The binder covers a surface of a nucleotidyltransferase from the Terrabacteria group that comprises a helix, the loops on either side of it and a neighbouring strand. Leucine, isoleucine, proline and aromatic side chains make much of this patch nonpolar, with charged and polar residues among them.

Target sequence: MDKQQSQDLIEQIKEFLKAIDAQEAILFGSRARGDAIETSDVDLIIIDDKFADIPFPRRLIFLSEHWNLSYFLEALPYTRKEFEKLAKTRGVINDAIKHGIRIKAA

The binder is an antibody Fv, and its starting sequences are: VH: QVQLVQSGAEVKKPGASVKVSCKASGYNFSRGNISWVRQAPGQGLEWMGVILPQLATLYAQKLQGRVTMTTDTSTSTAYMELRSLRSDDTAVYYCARLKLSVMDVWGQGTTVTVSS VL: DIQMTQSPSSLSASVGDRVTITCRASEDVRKWLSWYQQKPGKAPKLLIYAASSLQTGVPSRFSGSGSGTDFTLTISSLQPEDFATYYCQQYYNLFTFGQGTKLEIK

All structures and outcomes here are computer predictions of how the proteins bind, and none is a measurement. The prefixes H: and L: mark the binder's heavy and light chains, and unprefixed residues belong to the target. Numbering is sequential along each chain and follows no antibody scheme.

In the starting design, which is the first running best, CDR-H2 lies against the helix at Leu60, Ile61, Leu63 and Ser64 and reaches the strand at Leu73. CDR-H3 meets Ile61 and Glu65, while the light chain covers Asp53, Pro55, Pro57 and Arg58.

## Trial 1: CDR-H2, H3 and L3

H:Leu55Ile/H:Ser101Thr/L:Tyr91Asn ranks far lower than the starting design. Originally H:Leu55 nestles among Leu60, Leu63, Ser64 and Leu73, and the backbones of H:Ser101 and L:Tyr91 hydrogen-bond to Glu65 and Arg58 respectively. The variant cannot be placed reliably on the target. Added branching near the backbone or the loss of an aromatic ring may disturb the loops, but no single mutation can be blamed.

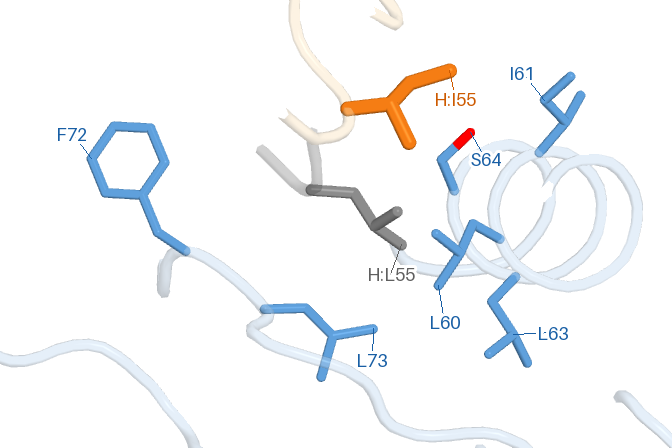
H:Leu55Ile among Leu60, Leu63, Ser64 and Leu73, with the old side chain gray, the new one orange and target residues blue. Only one of the repeated predictions is pictured each time, with dashes for its possible hydrogen bonds; the text counts only contacts that most of the models share.

## Trial 2: CDR-H3 and L3

H:Leu98Tyr/L:Asn93Leu/L:Phe95Asn is predicted to be severely damaging. In the running best, H:Leu98 and L:Phe95 both press on Ile61, and L:Asn93 rests against Pro55. No dependable arrangement emerges for the variant. Enlarging one partner of Ile61 while making the other small and polar plausibly spoils that hydrophobic fit.

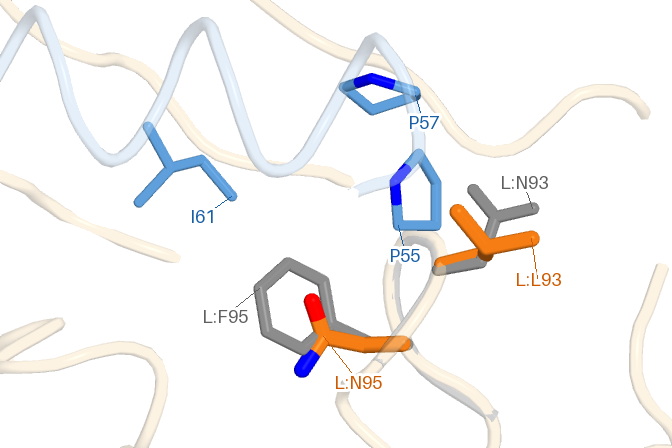
L:Asn93Leu/L:Phe95Asn near Pro55, Pro57 and Ile61, with the variant laid onto the earlier pose.

## Trial 3: CDR-L3

L:Leu94Ile is expected to hurt greatly. Leucine sits against Pro57, whereas isoleucine only grazes it. The heavy chain also suffers: H:Gln54 loses its hydrogen bond to the Ser70 backbone, H:Leu55 leaves Leu63 and H:Leu98 leaves Ile61. Moving a side-chain branch therefore seems enough to change how the whole Fv sits.

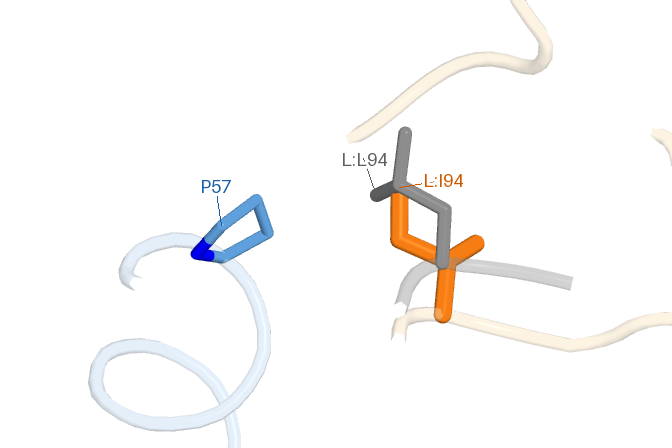
L:Leu94Ile beside Pro57.

## Trial 4: CDR-H2 and L1

With H:Gln54Leu/H:Ala56Leu/L:Trp32Gln, the design ranks much lower. Beforehand, H:Gln54 hydrogen-bonds to the Ser70 backbone and pairs its own backbone with that of Leu73, H:Ala56 brushes Phe72, and L:Trp32 lies against Arg58. Leucine cannot make glutamine's side-chain bond, and glutamine lacks tryptophan's broad face. Either could matter, but the variant's placement is too uncertain to tell.

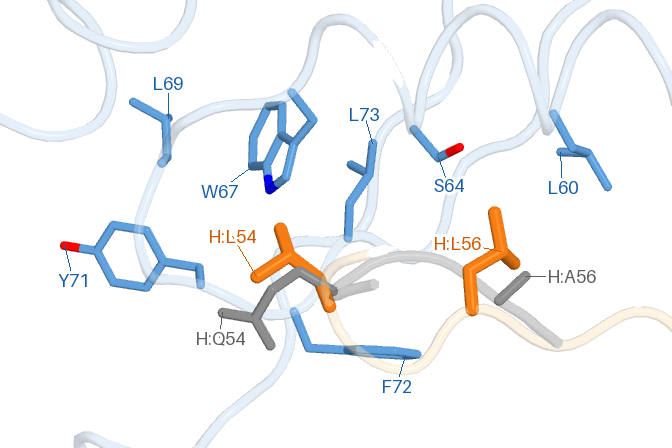
H:Gln54Leu/H:Ala56Leu near Trp67, Tyr71, Phe72 and Leu73.

## Trial 5: CDR-L1 and L3

L:Arg30Gln/L:Tyr91Ile/L:Leu94Asn is predicted to do heavy damage. The original residues supply a salt bridge to Asp53, a backbone hydrogen bond to Arg58 and packing against Pro57, in that order. The variant has no trustworthy binding geometry. Removing the charge and putting a polar amide beside Pro57 are both possible causes.

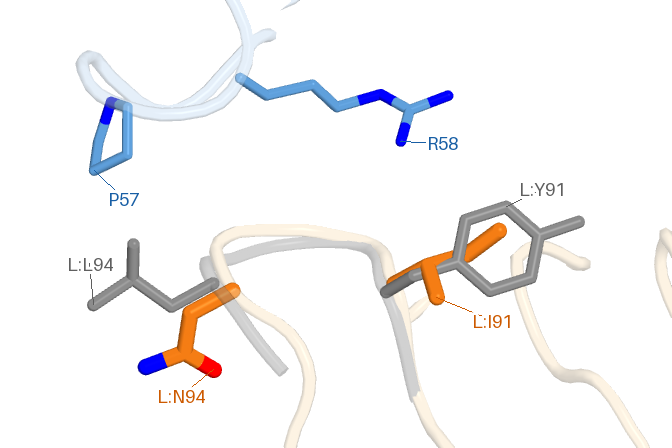
L:Tyr91Ile/L:Leu94Asn beside Pro57 and Arg58, with the variant superimposed on the earlier pose.

## Trial 6: CDR-H2

H:Gln54Pro ranks far below the running best. Proline keeps the backbone pairing with Leu73 and trades the Ser70 hydrogen bond for packing against Ser64 and Trp67. Elsewhere, H:Arg31 and H:Ser101 lose their bonds to Glu65, and H:Leu52 comes off Ser64. The rigid ring may fit locally at the expense of contacts along the helix.

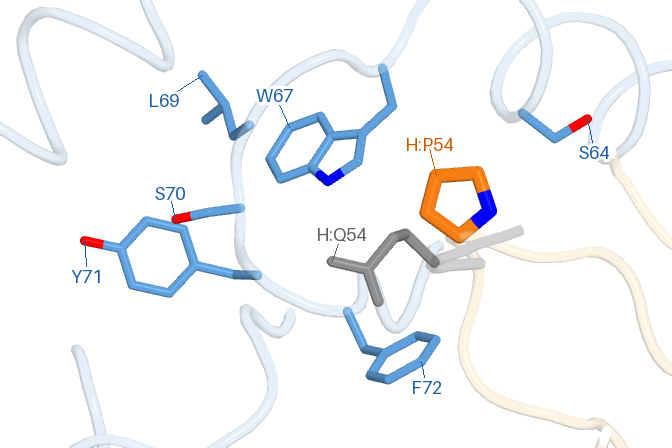
H:Gln54Pro with Ser64, Trp67 and Ser70.

## Trial 7: CDR-H2

H:Ala56Trp is expected to hurt badly. Alanine makes only glancing contact with Phe72, and with tryptophan the model finds no convincing complex. A lightly engaged residue does not necessarily have room to grow, and an indole may be too bulky this close to the strand.

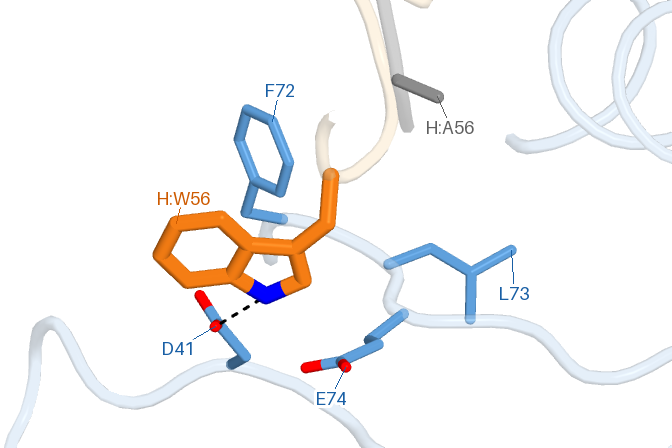
H:Ala56Trp near Asp41, Phe72, Leu73 and Glu74.

## Trial 8: CDR-L3

L:Tyr92Glu ranks higher and is carried forward as the new running best. Tyrosine leans on Pro55, whereas glutamate forms a backbone-to-backbone hydrogen bond with Phe56, and the Fv shifts. The H:Pro53 backbone now bonds to Ser64, and H:Gln54 leaves Ser70 to pack against Trp67 and bond to its backbone. H:Asn33 and H:Leu52 give up their contacts with Ser64.

In this pose L:Trp32 lies on Pro55, L:Arg30 bonds to the backbones of Ala52 and Ile54, and H:Ala56 pairs with the Leu73 backbone. Glutamate's own bond does not use its carboxylate, so the benefit may come from this reseating more than from charge.

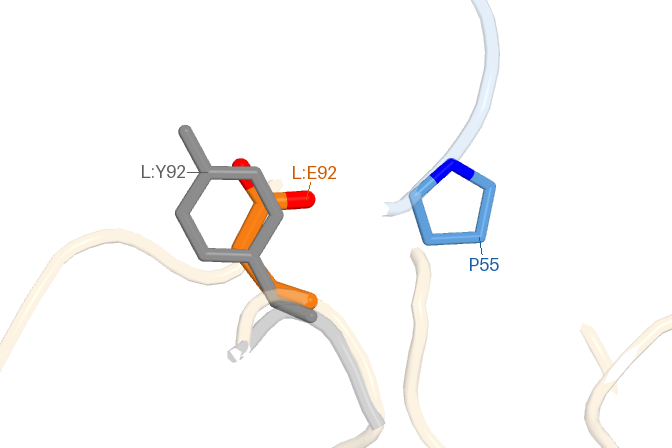
L:Tyr92Glu beside Pro55, with the old binder laid onto the new pose.

## Trial 9: CDR-H2 and L1

Against the new running best, H:Leu55Ile/L:Arg30Ser/L:Trp32Tyr is predicted to be very damaging. H:Ile55 retains leucine's contacts with Leu60, Ser64 and Leu73 and adds Trp67, but H:Gln54 loses Trp67 and H:Pro53 loses its Ser64 bond. L:Ser30 makes no lasting contact, probably being too short to reach Ala52 and Ile54. L:Tyr32 exchanges Pro55 for packing and a hydrogen bond with Arg58. The new contacts apparently do not repay the losses.

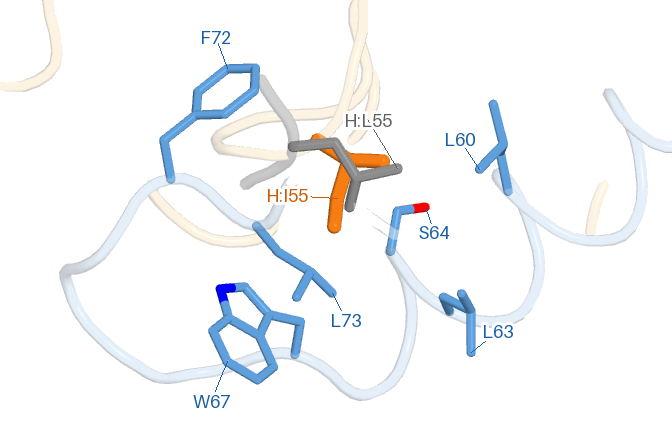
H:Leu55Ile among Leu60, Ser64, Trp67 and Leu73.

## Trial 10: CDR-L1

On its own, L:Trp32Tyr ranks far lower. Tyrosine stays on Pro55 and adds a hydrogen bond to the Asp53 backbone, yet H:Pro53 loses its Ser64 bond and H:Ser101 lifts away from Pro57 and Arg58. The larger indole may hold the Fv in an orientation that suits the heavy chain.

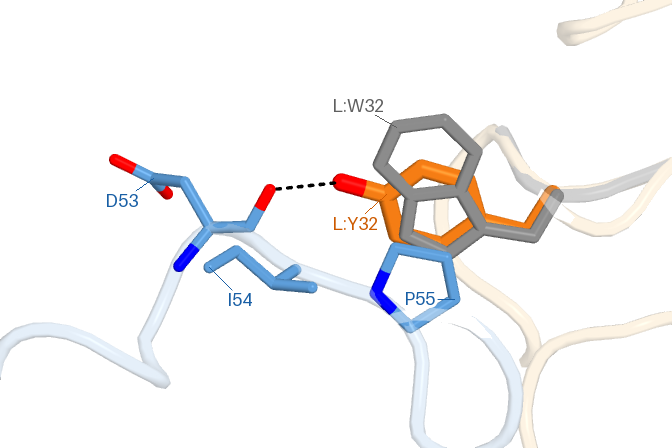
L:Trp32Tyr with Asp53, Ile54 and Pro55.

## Trial 11: CDR-H2 and H3

H:Pro53Phe/H:Leu98Asp/H:Ser101Asn is expected to hurt severely. In the running best, H:Pro53 bonds through its backbone to Ser64, H:Ser101 fits against Pro57 and Arg58, and H:Leu98 has no consistent target contact. The variant yields no credible docking. Loss of proline's constraint, a poorly accommodated charge or crowding at Arg58 could each contribute.

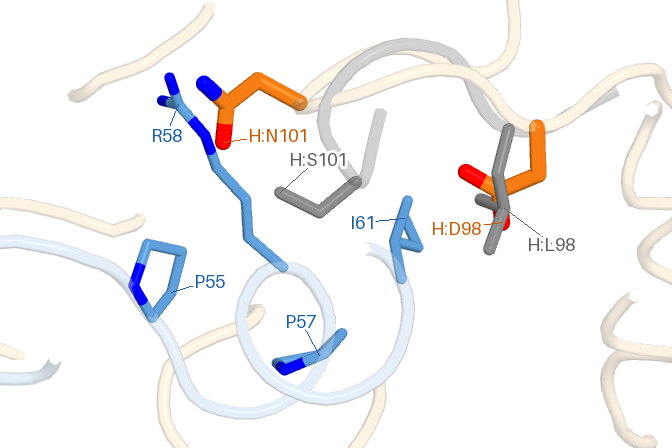
H:Leu98Asp/H:Ser101Asn near Pro57, Arg58 and Ile61, with the variant placed on the earlier pose.

## Trial 12: CDR-H2

H:Ala56Pro is predicted to be strongly damaging. Alanine pairs with the Leu73 backbone and touches Glu74, while proline rests on Phe72 instead. Proline has no amide hydrogen to donate, which likely explains the broken pairing. H:Gln54 also switches its hydrogen bond from the Trp67 backbone to that of Leu69, H:Pro53 loses Ser64, and H:Ser101 loses Pro57.

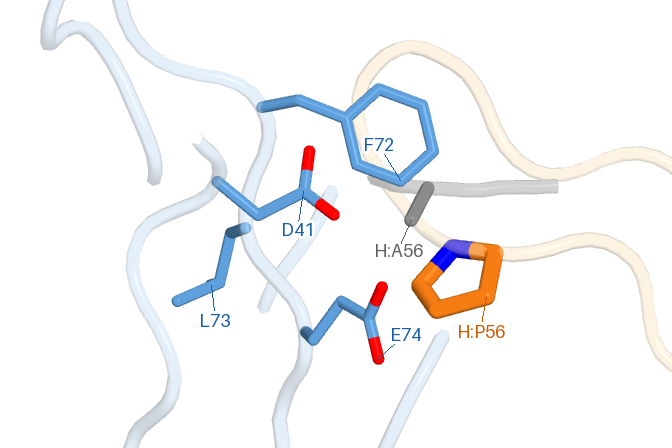
H:Ala56Pro beside Phe72, Leu73 and Glu74.

## Trial 13: CDR-H1, H2 and H3

H:Arg31Ser/H:Leu58Trp/H:Leu100Thr ranks lower. The original residues only skim Glu65, Leu60 and Arg58 respectively. H:Ser31 has no stable contact, H:Trp58 spreads over Phe56, Leu60 and Leu76, and the H:Thr100 backbone bonds to Arg58. H:Ser101 gains a bond to the Arg58 backbone but stops packing against Pro57 and Arg58, and L:Arg30 loses Ile54. These mixed changes do not clearly explain the result.

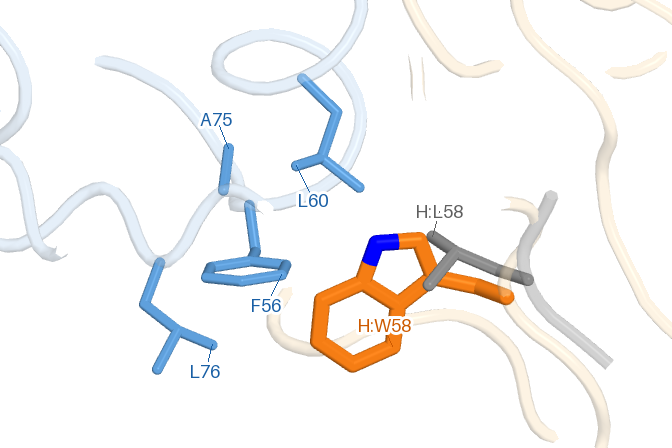
H:Leu58Trp with Phe56, Leu60, Ala75 and Leu76.

## Trial 14: CDR-H2 and H3

H:Gln54His/H:Leu55Met/H:Leu100Ser is predicted to be advantageous, and these mutations join L:Tyr92Glu in the running best. H:His54 keeps the Trp67 packing and Leu73 pairing, without glutamine's bond to the Trp67 backbone. H:Met55 still touches Ser64 and Leu73 but reaches Leu63 in place of Leu60. Where leucine scarcely met Arg58, H:Ser100 bonds to it through its backbone. Flexible methionine may fit better between helix and strand, and small serine may let CDR-H3 approach, though this trial cannot apportion credit.

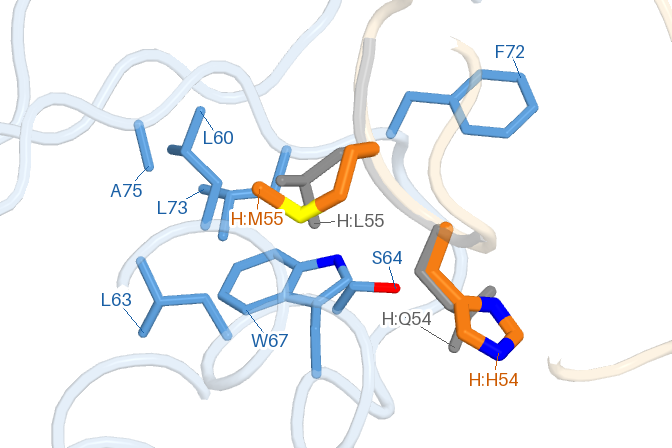
H:Gln54His/H:Leu55Met among Leu60, Leu63, Ser64, Trp67 and Leu73.

## Trial 15: CDR-L1

Made in the updated running best, L:Trp32Tyr is expected to hurt. As in trial 10, tyrosine preserves the Pro55 contact and bonds to the Asp53 backbone, but here L:Arg30 loses its bond to Ile54. In both backgrounds the added hydrogen bond comes with a loss elsewhere, suggesting that tryptophan better supports the surrounding interface.

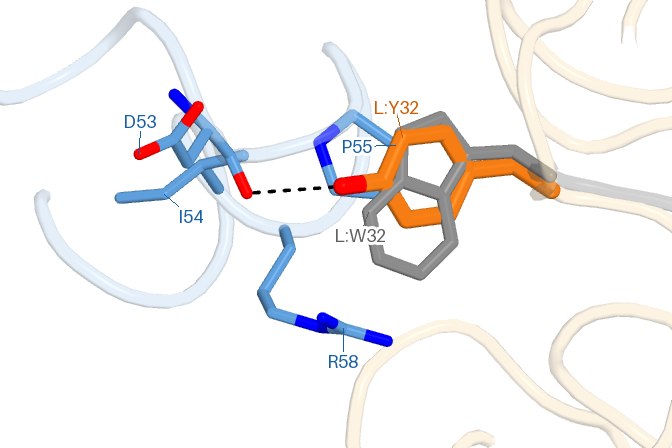
L:Trp32Tyr near Asp53, Ile54, Pro55 and Arg58.

## Trial 16: CDR-H2

The reversion H:His54Gln is predicted to be tolerated, ranking about level with the running best, which keeps histidine. Both residues lie against Trp67 and pair with Leu73, and glutamine's restored bond to the Trp67 backbone brings no evident benefit. The gain in trial 14 therefore probably comes from H:Leu55Met, H:Leu100Ser or both.

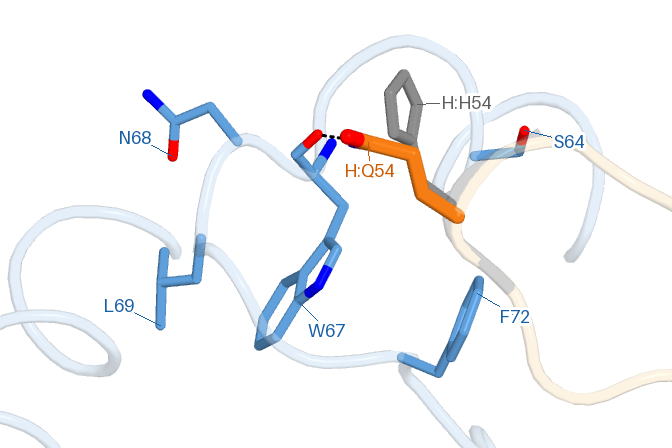
H:His54Gln with Ser64, Trp67, Asn68 and Leu69.

## Trial 17: CDR-H2 and L1

H:Pro53Ala/H:His54Gln/L:Trp32Tyr ranks below the running best. The Fv shifts, leaving H:Ala53 in faint contact with Ser64 and without proline's backbone bond. H:Gln54 keeps the Leu73 pairing but turns from Trp67 to the backbones of Ser70 and Tyr71, and L:Tyr32 moves from Pro55 to Arg58. H:Arg31 picks up Asn68, and H:Asn33 and H:Leu52 regain Ser64, while H:Ala56 loses Leu73 and Glu74 and L:Arg30 loses Ala52. This looks like a partial return to the less favored starting pose.

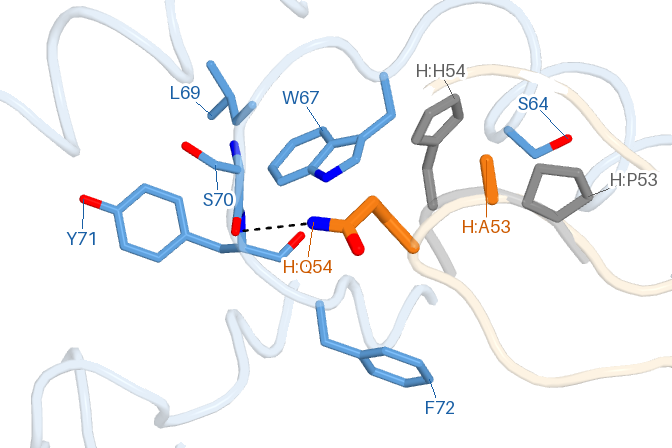
H:Pro53Ala/H:His54Gln near Ser64, Trp67, Ser70 and Tyr71.

## Trial 18: CDR-L1 and L3

L:Arg30Ser/L:Trp32Tyr/L:Asn93Asp is predicted to be highly damaging. Serine removes a positive charge close to Arg59 but forfeits the bonds to Ala52 and Ile54. L:Tyr32 settles on Arg58 instead of Pro55, and L:Asp93 meets Pro55 where asparagine only brushed Phe56. Any relief from repulsion seems outweighed by the loosened hold on this target loop, although the mutations are not separated here.

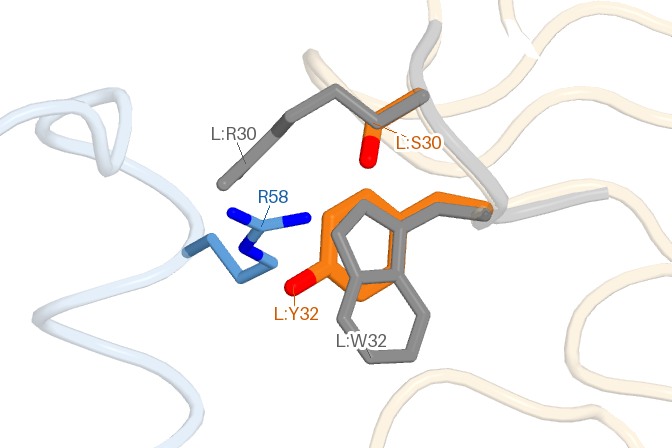
L:Arg30Ser/L:Trp32Tyr with Arg58, the old binder laid onto the new pose.

## The resulting design

The best design overall is that of trial 14, carrying H:Gln54His/H:Leu55Met/H:Leu100Ser/L:Tyr92Glu. It ranks far higher than the start, and its interface is predicted with confidence.

Final sequences: VH: QVQLVQSGAEVKKPGASVKVSCKASGYNFSRGNISWVRQAPGQGLEWMGVILPHMATLYAQKLQGRVTMTTDTSTSTAYMELRSLRSDDTAVYYCARLKSSVMDVWGQGTTVTVSS VL: DIQMTQSPSSLSASVGDRVTITCRASEDVRKWLSWYQQKPGKAPKLLIYAASSLQTGVPSRFSGSGSGTDFTLTISSLQPEDFATYYCQQYENLFTFGQGTKLEIK

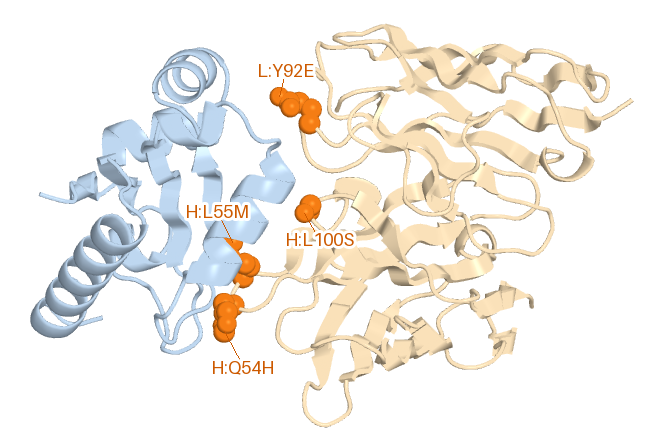
The whole final complex, with the target pale blue, the binder pale orange and side chains that differ from the start as orange spheres.

## What the target wants

The predictions favor a CDR-H2 that pairs its backbone with Leu73 through H:His54 and H:Ala56, while H:Pro53 bonds to Ser64. Histidine and glutamine serve about equally against Trp67, and alanine is preferred to tryptophan or proline beside the strand. The helix takes nonpolar partners: H:Leu52 on Leu60 and Ile61, H:Met55 between Leu63 and Leu73, H:Leu98 on Ile61, L:Leu94 on Phe56 and L:Phe95 on Pro57. Small polar residues, H:Ser100 and H:Ser101, meet Arg58, though neither is tested alone.

In the light chain, the predictions favor L:Glu92, whose backbone pairs with Phe56 and which is the only mutation expected to help by itself. They also favor the broad ring of L:Trp32 on Pro55, alongside L:Tyr91. The long hydrogen-bond donor L:Arg30 appears worth keeping for Ala52 and Ile54 despite nearby Arg59, although it is only ever replaced in combination.

The clearest mutation to avoid is L:Trp32Tyr, which ranks lower in every setting tried. H:Gln54Pro, H:Ala56Trp and L:Leu94Ile are each predicted to be very damaging in the starting design, as is H:Ala56Pro after the shift. On this surface a conservative swap is not necessarily safe, and a new local contact is a poor guide to predicted binding when established contacts elsewhere are lost.